User: A tryptophan on a helix of 7,8-dihydroneopterin aldolase marks the site for this 91-residue minibinder. How do the two meet?

Target: MTQHHDRVRIQGLRLNCIIGLNEWERLVQQEVLIDITLHVDTRKAGESDDVSDTVNYRTVAKKVIEHVTGSRYKLVEALAENIARLSLEEPGAVAVEVSVRKPGAVRNADAVGVDITRRRAS

Starting binder: GVEYPVTIVRNLTKGTLLFKIWDDDEDVVGVVVYDSEGNALVISEDPDLKKKIERNFEAFLEKNKEIVDALMDPDNNEIPYKVEDRVITLN

Modelled complex:
């Protein structure tokens, strides 16, 4: 039965990238806060203690870090979408939740951001 | 001099500060990227405003020295990620 999904989390990634629509934003790297939650079945890995039986979060993190630090998206939605796409390349991940936050983007707000959920295409 | 509100945002991984200077319409009209060596890079689409920021930023830093020093301290975890409601006077 696969109706209940375990989760592997990469939380609190602080990465610098070009992000935003304003002219100054095209010139200045900003720190974004990223959380990634991978939906997986961890039971086999928990029984075998073998990395080949679960999602490799190191691989996901490396791909995301490399992509984000070189990126120049205008919208946080586009950044989040591409993080989700990369995360789902990892075998065993059936879905992903991605949070991207841009601190101080609106005066007097702590952050502006987006939370998305995407499922692996068959 | 005209007074502009300033938001100071910490960049923890680079150890820098981003100063956002806002207008009356809540738009950012200038920014300053300030590094740990004291270098300030001013960006504004308005050349006259850019020059005014460049001329007045050192005075702003001195007026706000205590909070800027605290935000620049990599070991200070008791200060918020950002500071609102500072004011720069542009002459």
């Amino acid at each position: 039965m696969t109706q209940h999904h375990d989760r592997v989390r990469i939380q609190g990634l602080r990465l610098n990238c070009i992000i935003g629509l304003n002219e100054w934003e095209r010139l200045v790297q900003q720190e974004v806060l990223i959380d990634i939650t991978l939906h997986v079945d961890t039971r086999k890995a928990g029984e075998s203690d073998d990395v080949s039986d679960t999602v490799n979060y190191r691989t996901v993190a490396k791909k995301v870090i490399e992509h984000v630090t070189g990126s120049r998206y205008k919208l946080v939605e586009a950044l989040a979408e591409n993080i989700a796409r990369l995360s789902l390349e990892e075998p065993g991940a059936v879905a992903v939740e991605v949070s991207v936050r841009k601190p101080g983007a609106v005066r007097n707000a702590d952050a502006v951001g987006v939370d998305i959920t995407r499922r692996r295409a068959s | 001099g005209v007074e502009y509100p300033v938001t100071i945002v910490r960049n923890l991984t680079k150890g820098t500060l981003l100063f956002k200077i806002w207008d009356d319409d809540e738009d950012v009209v200038g920014v300053v990227v300030y590094d740990s060596e004291g270098n300030a890079l001013v960006i504004s689409e308005d050349p006259d405003l850019k020059k005014k920021i460049e001329r007045n930023f050192e005075a702003f830093l001195e007026k706000n020295k205590e909070i800027v020093d605290a935000l620049m301290d990599p070991d200070n975890n008791e200060i918020p990620y950002k500071v609102e409601d500072r004011v720069i006077t542009l002459n």

Advisor: That tryptophan, target W24, lies against binder L18, K20, V28, V31 and I43. Binder residues 11 to 14 meet the target's strands at R14, N16 and E31, while binder Y81, K82 and E84 follow the target stretch from P103 to D110. All structures and outcomes here are computed, not measured. Each variant is compared with the reference, the best binder so far.

User: What do the loop mutations L12F and T13M do together?

Advisor: Both original residues touch target R14 and hydrogen-bond to E31 through their backbones, and T13 adds side-chain bonds to target N16 and E31. Predicted binding is greatly reduced. F12 keeps leucine's contacts, but M13 loses every hydrogen bond, a plausible cause that this pairing cannot isolate.

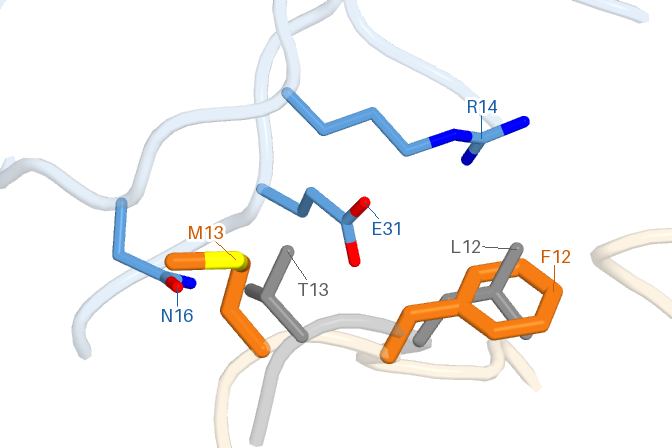
L12F and T13M beside target R14, N16 and E31, with old side chains gray, new ones orange and target residues blue. Only one of the repeated predictions is pictured each time, with dashes for its possible hydrogen bonds; the text counts only contacts that most of the models share.

User: What about N11R, on the first strand?

Advisor: N11 hydrogen-bonds to target N16 and rests against E31. The calculation strongly disfavors the variant. Arginine gives up both contacts and bonds to the backbone of target Q29, suggesting it is too long for this spot.

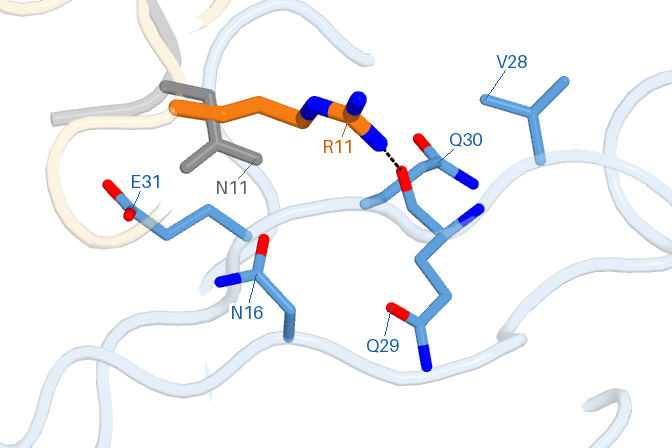
N11R near target N16, Q29 and E31.

User: And E84D?

Advisor: Loop residue E84 lies against target R107 and N108, bonding to the N108 backbone. Predicted binding is improved, and E84D joins the reference. Aspartate keeps that bond with less packing, while binder K82 gains one to the backbone of target A109. The shorter side chain may seat the loop better.

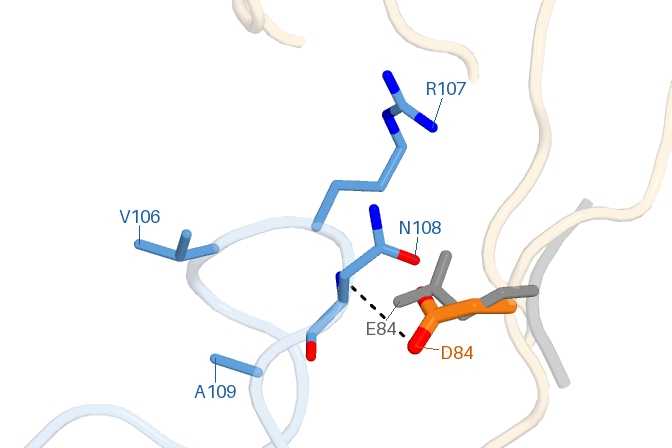
E84D near target R107, N108 and A109.

User: How does E26Q with K82Y fare?

Advisor: Loop residue E26 forms a salt bridge with target R107, and K82 contacts target G104, A109 and D110. The variant is less likely to bind, by the model. Q26 only grazes R107, and Y82 engages D110 alone, by packing and a hydrogen bond. Either mutation could be responsible.

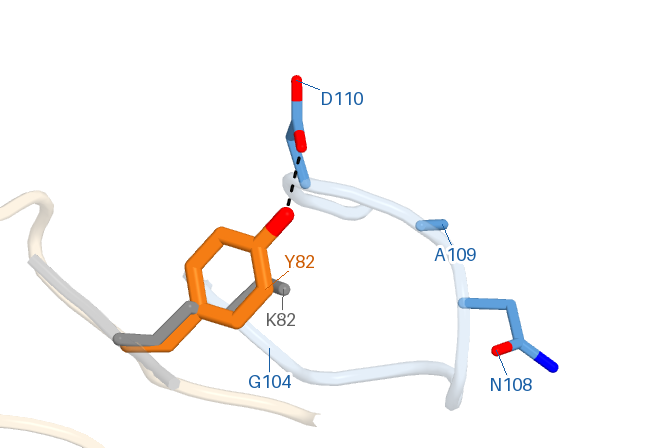
K82Y near target G104, A109 and D110.

User: What happens with T7F?

Advisor: T7, on the first strand, hardly reaches target R107. Predicted binding is sharply reduced. Phenylalanine brushes target G104, V106 and N108, and binder K82 and D84 lose their bonds to the target backbone, although K82 gains a salt bridge with target D110. The ring probably crowds the neighboring loop.

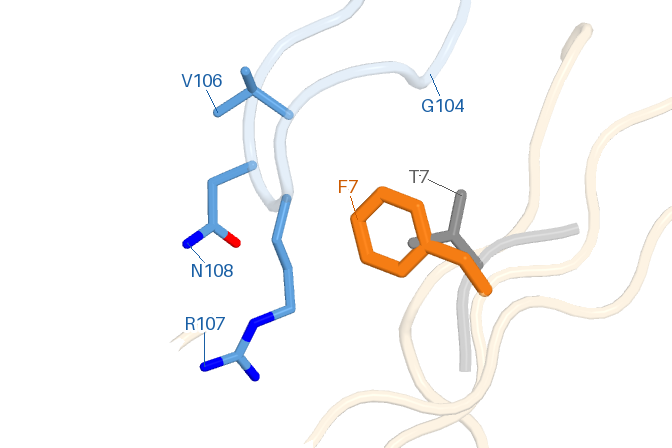
T7F near target G104, V106, R107 and N108.

User: And Y81D?

Advisor: In the reference, this loop tyrosine touches target R14 and P103 and hydrogen-bonds to E31. The calculation favors the mutation, so it is carried forward. Aspartate stays against P103 and forms a salt bridge with R14, which likely suits that arginine better than a neutral ring does.

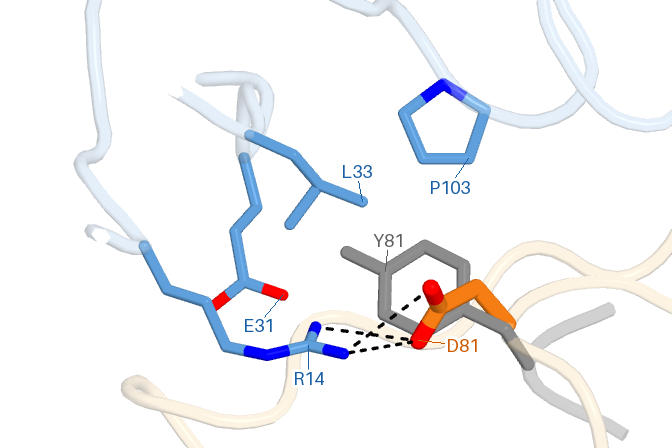
Y81D near target R14, E31 and P103.

User: What does K14L do?

Advisor: The binder's K14 sits in a loop against target N16. Predicted binding is unchanged. Leucine makes the same contact, so the charge seems dispensable.

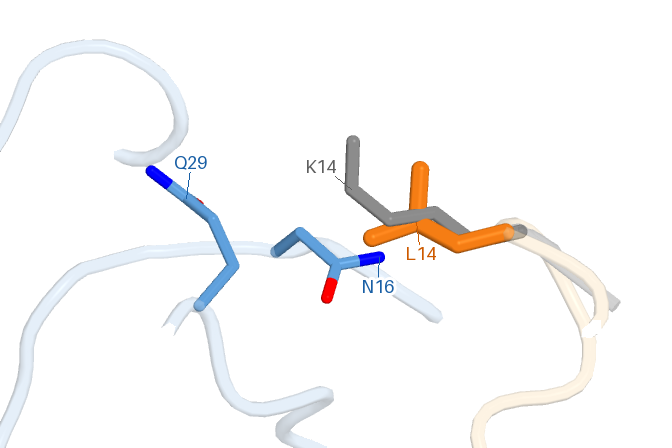
K14L near target N16 and Q29.

User: And T13S, next door?

Advisor: T13 touches target R14 and bonds to N16 and E31. The model rates the variant about level with the reference. Serine loses the R14 contact but keeps the bonds, suggesting that the hydroxyl matters more than the methyl group.

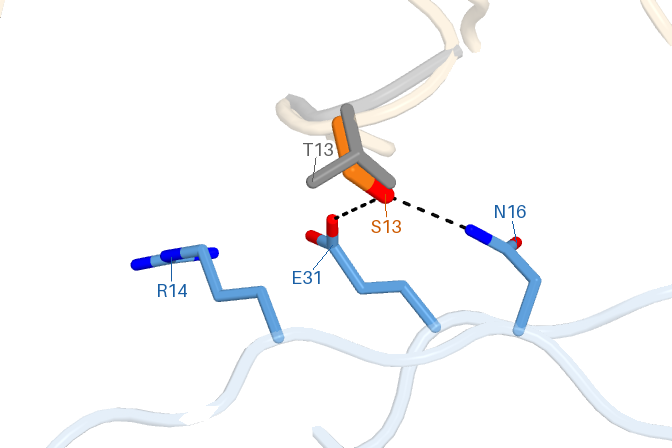
T13S near target R14, N16 and E31.

User: How about V9K with N11K?

Advisor: On the first strand, V9 rests on target P103, while N11 meets target N16 and E31. The pair is strongly disfavored by the calculation. K9 keeps P103 and forms a salt bridge with E31, but K11 turns to the backbone of target Q29. Binder T13 also loses its N16 bond and its backbone bond to E31. The disrupted network probably outweighs the new charge pair.

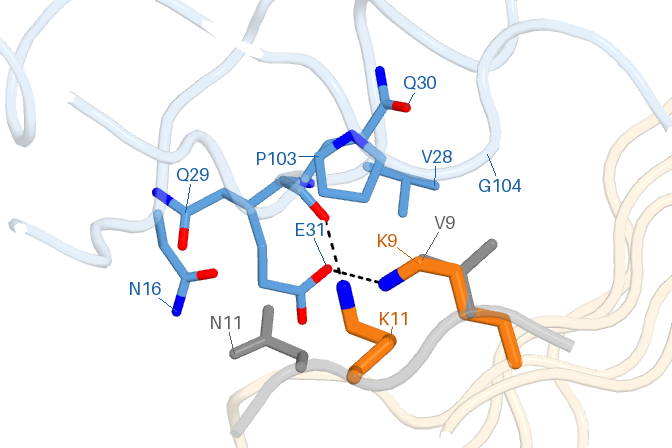
V9K and N11K near target N16, Q29, E31 and P103.

User: What if K14L comes with D84S?

Advisor: K14 touches target N16, and D84 bonds to the backbone of target N108. Predicted binding stays about the same. L14 keeps its contact, and S84 bonds to the backbone of target R107 instead, apparently an even exchange.

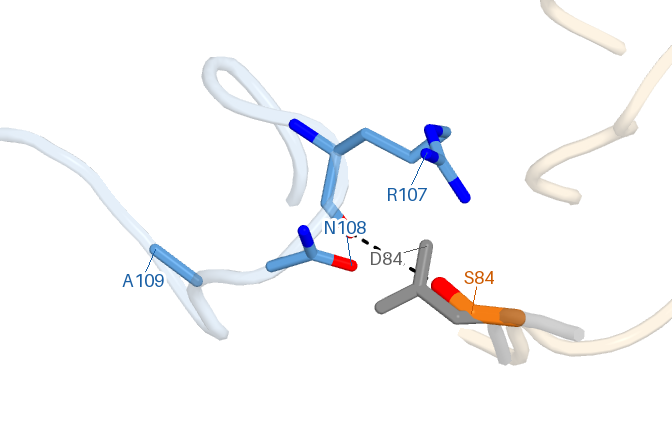
D84S near target R107, N108 and A109.

User: And R10S with D85T?

Advisor: R10, on the first strand, sits near the like charge of target R14, and loop residue D85 skims target N108. The calculation shows no clear preference. S10 scarcely meets target E31 and T85 has no lasting contact, so both positions look peripheral.

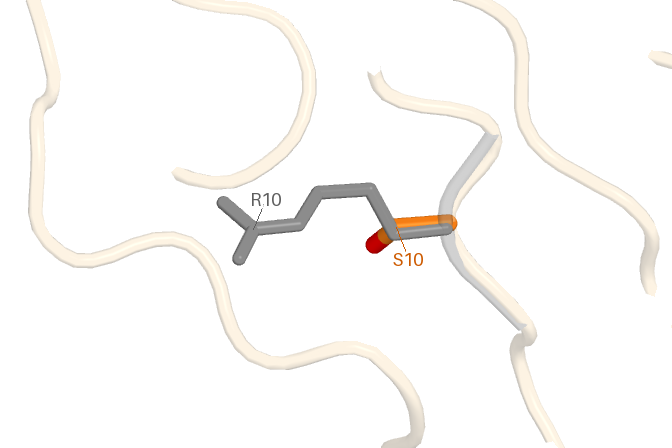
R10S, with no target residue close enough to draw.

User: What about N11K with D84T?

Advisor: N11 bonds to target N16, and D84 to the backbone of target N108. This variant is much less likely to bind, by the model. K11 again moves to target Q29, T84 only grazes target R107, and binder L12 loses its backbone bond to target E31. Lost hydrogen bonds in both regions may contribute.

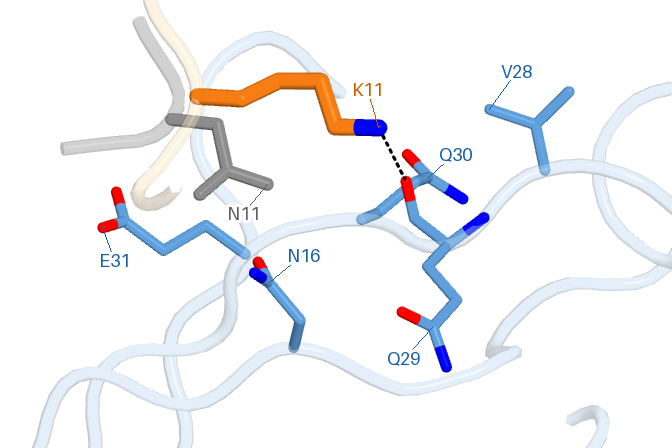
N11K near target N16, Q29 and E31.

User: How does K82I fare?

Advisor: K82 touches target G104, bonds to the A109 backbone and forms a salt bridge with D110. Predicted binding is essentially unchanged. Isoleucine lies against target P103, G104 and D110, so added packing may offset the lost polar contacts.

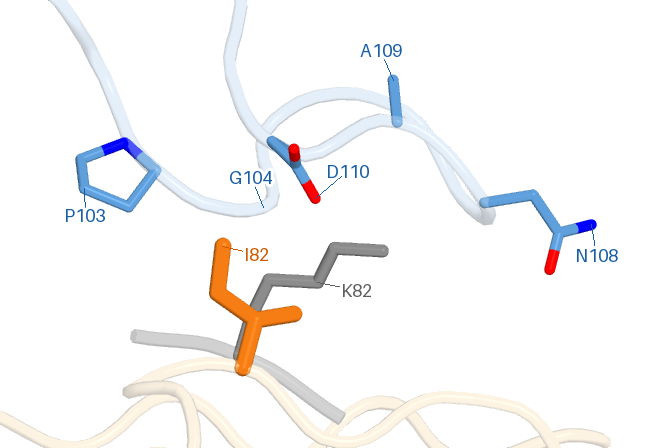
K82I near target P103, G104 and D110.

User: And N11Y?

Advisor: N11 holds its bond to target N16 beside E31. The calculation disfavors the mutation. Tyrosine leans on target Q30 and E31 without that bond, and binder V9 and D81 lose touch with target P103. Packing seems a poor substitute for the small amide's hydrogen bond.

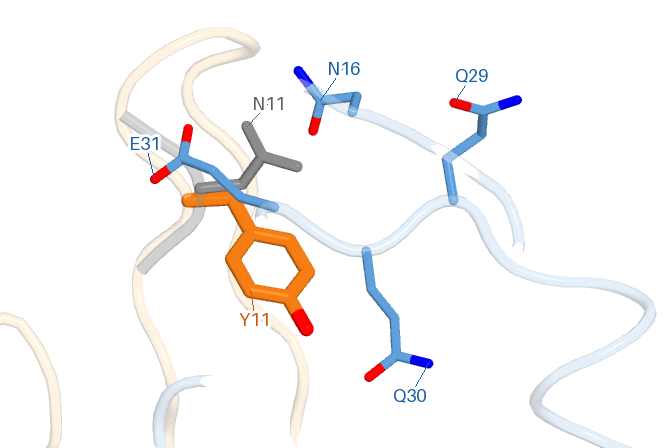
N11Y near target N16, Q30 and E31.

User: What do I43L and D85F do?

Advisor: I43, on the fourth strand, sits against target W24 and L27, while D85 is at the edge of target N108. Predicted binding holds steady. L43 makes only glancing contacts, and F85 settles against N108. The loss and gain may cancel, or both may be minor.

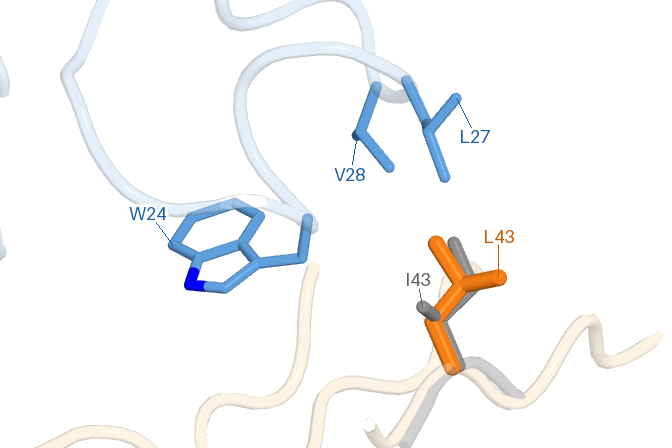
I43L near target W24, L27 and V28.

User: What about K14L with K82V?

Advisor: K14 touches target N16, and K82 engages target G104, A109 and D110. Predicted binding is improved, and both mutations enter the reference. L14 keeps N16, while V82 trades its polar contacts for packing against target P103 and G104. K14L alone is neutral, which points to valine or the combination. Compactness may help, but the contacts do not explain why the similar isoleucine brings no gain.

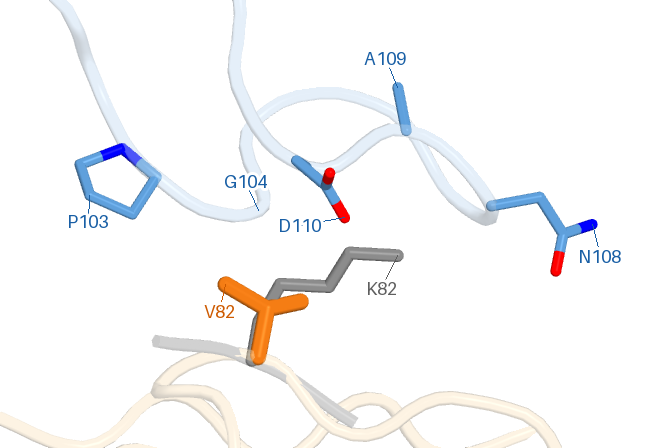
K82V near target P103, G104 and D110.

User: And N11R with E26Q?

Advisor: N11 bonds to target N16, and E26 pairs with target R107. Predicted binding is reduced. R11 still touches target E31 but bonds to the Q29 backbone, Q26 loses the salt bridge, and binder L18 slips from target W24 to target V28. The missing N16 bond is a likely factor, though the two mutations' shares are unclear.

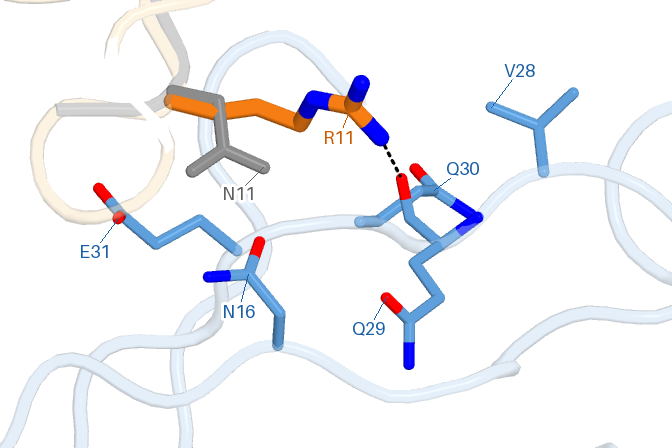
N11R near target N16, Q29 and E31.

User: Which design is best overall?

Advisor: The one carrying K14L, Y81D, K82V and E84D. The calculation strongly favors it over the start, and its interface is predicted with confidence.

Its sequence: GVEYPVTIVRNLTLGTLLFKIWDDDEDVVGVVVYDSEGNALVISEDPDLKKKIERNFEAFLEKNKEIVDALMDPDNNEIPDVVDDRVITLN

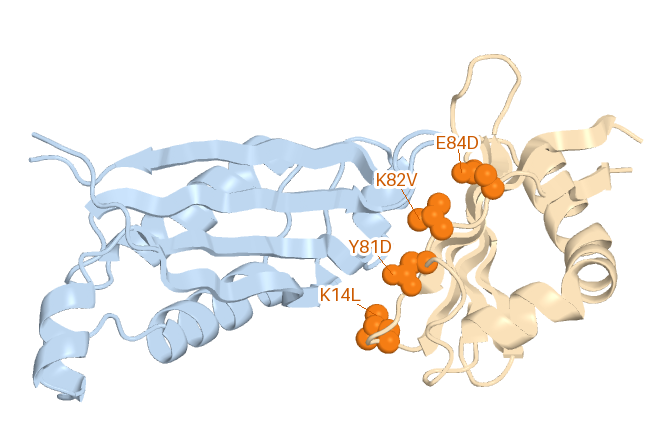
The final complex, with the target pale blue, the binder pale orange and side chains that differ from the start as orange spheres.

User: So what does this target want from a binder?

Advisor: The predictions favor short polar side chains facing target N16 and E31: asparagine at binder position 11, and threonine or serine at 13. They favor aspartate at 81 to pair with target R14, and aspartate or serine at 84 to bond to the target loop's backbone. Valine at 82 is favored alongside leucine at 14. The best design also keeps its largely hydrophobic cluster around target W24 and the salt bridge from binder E26 to target R107, though no variant tests either in isolation. The predictions argue against a bulky ring at 7, long or aromatic residues at 11, and combinations that strip the hydrogen bonds from 13.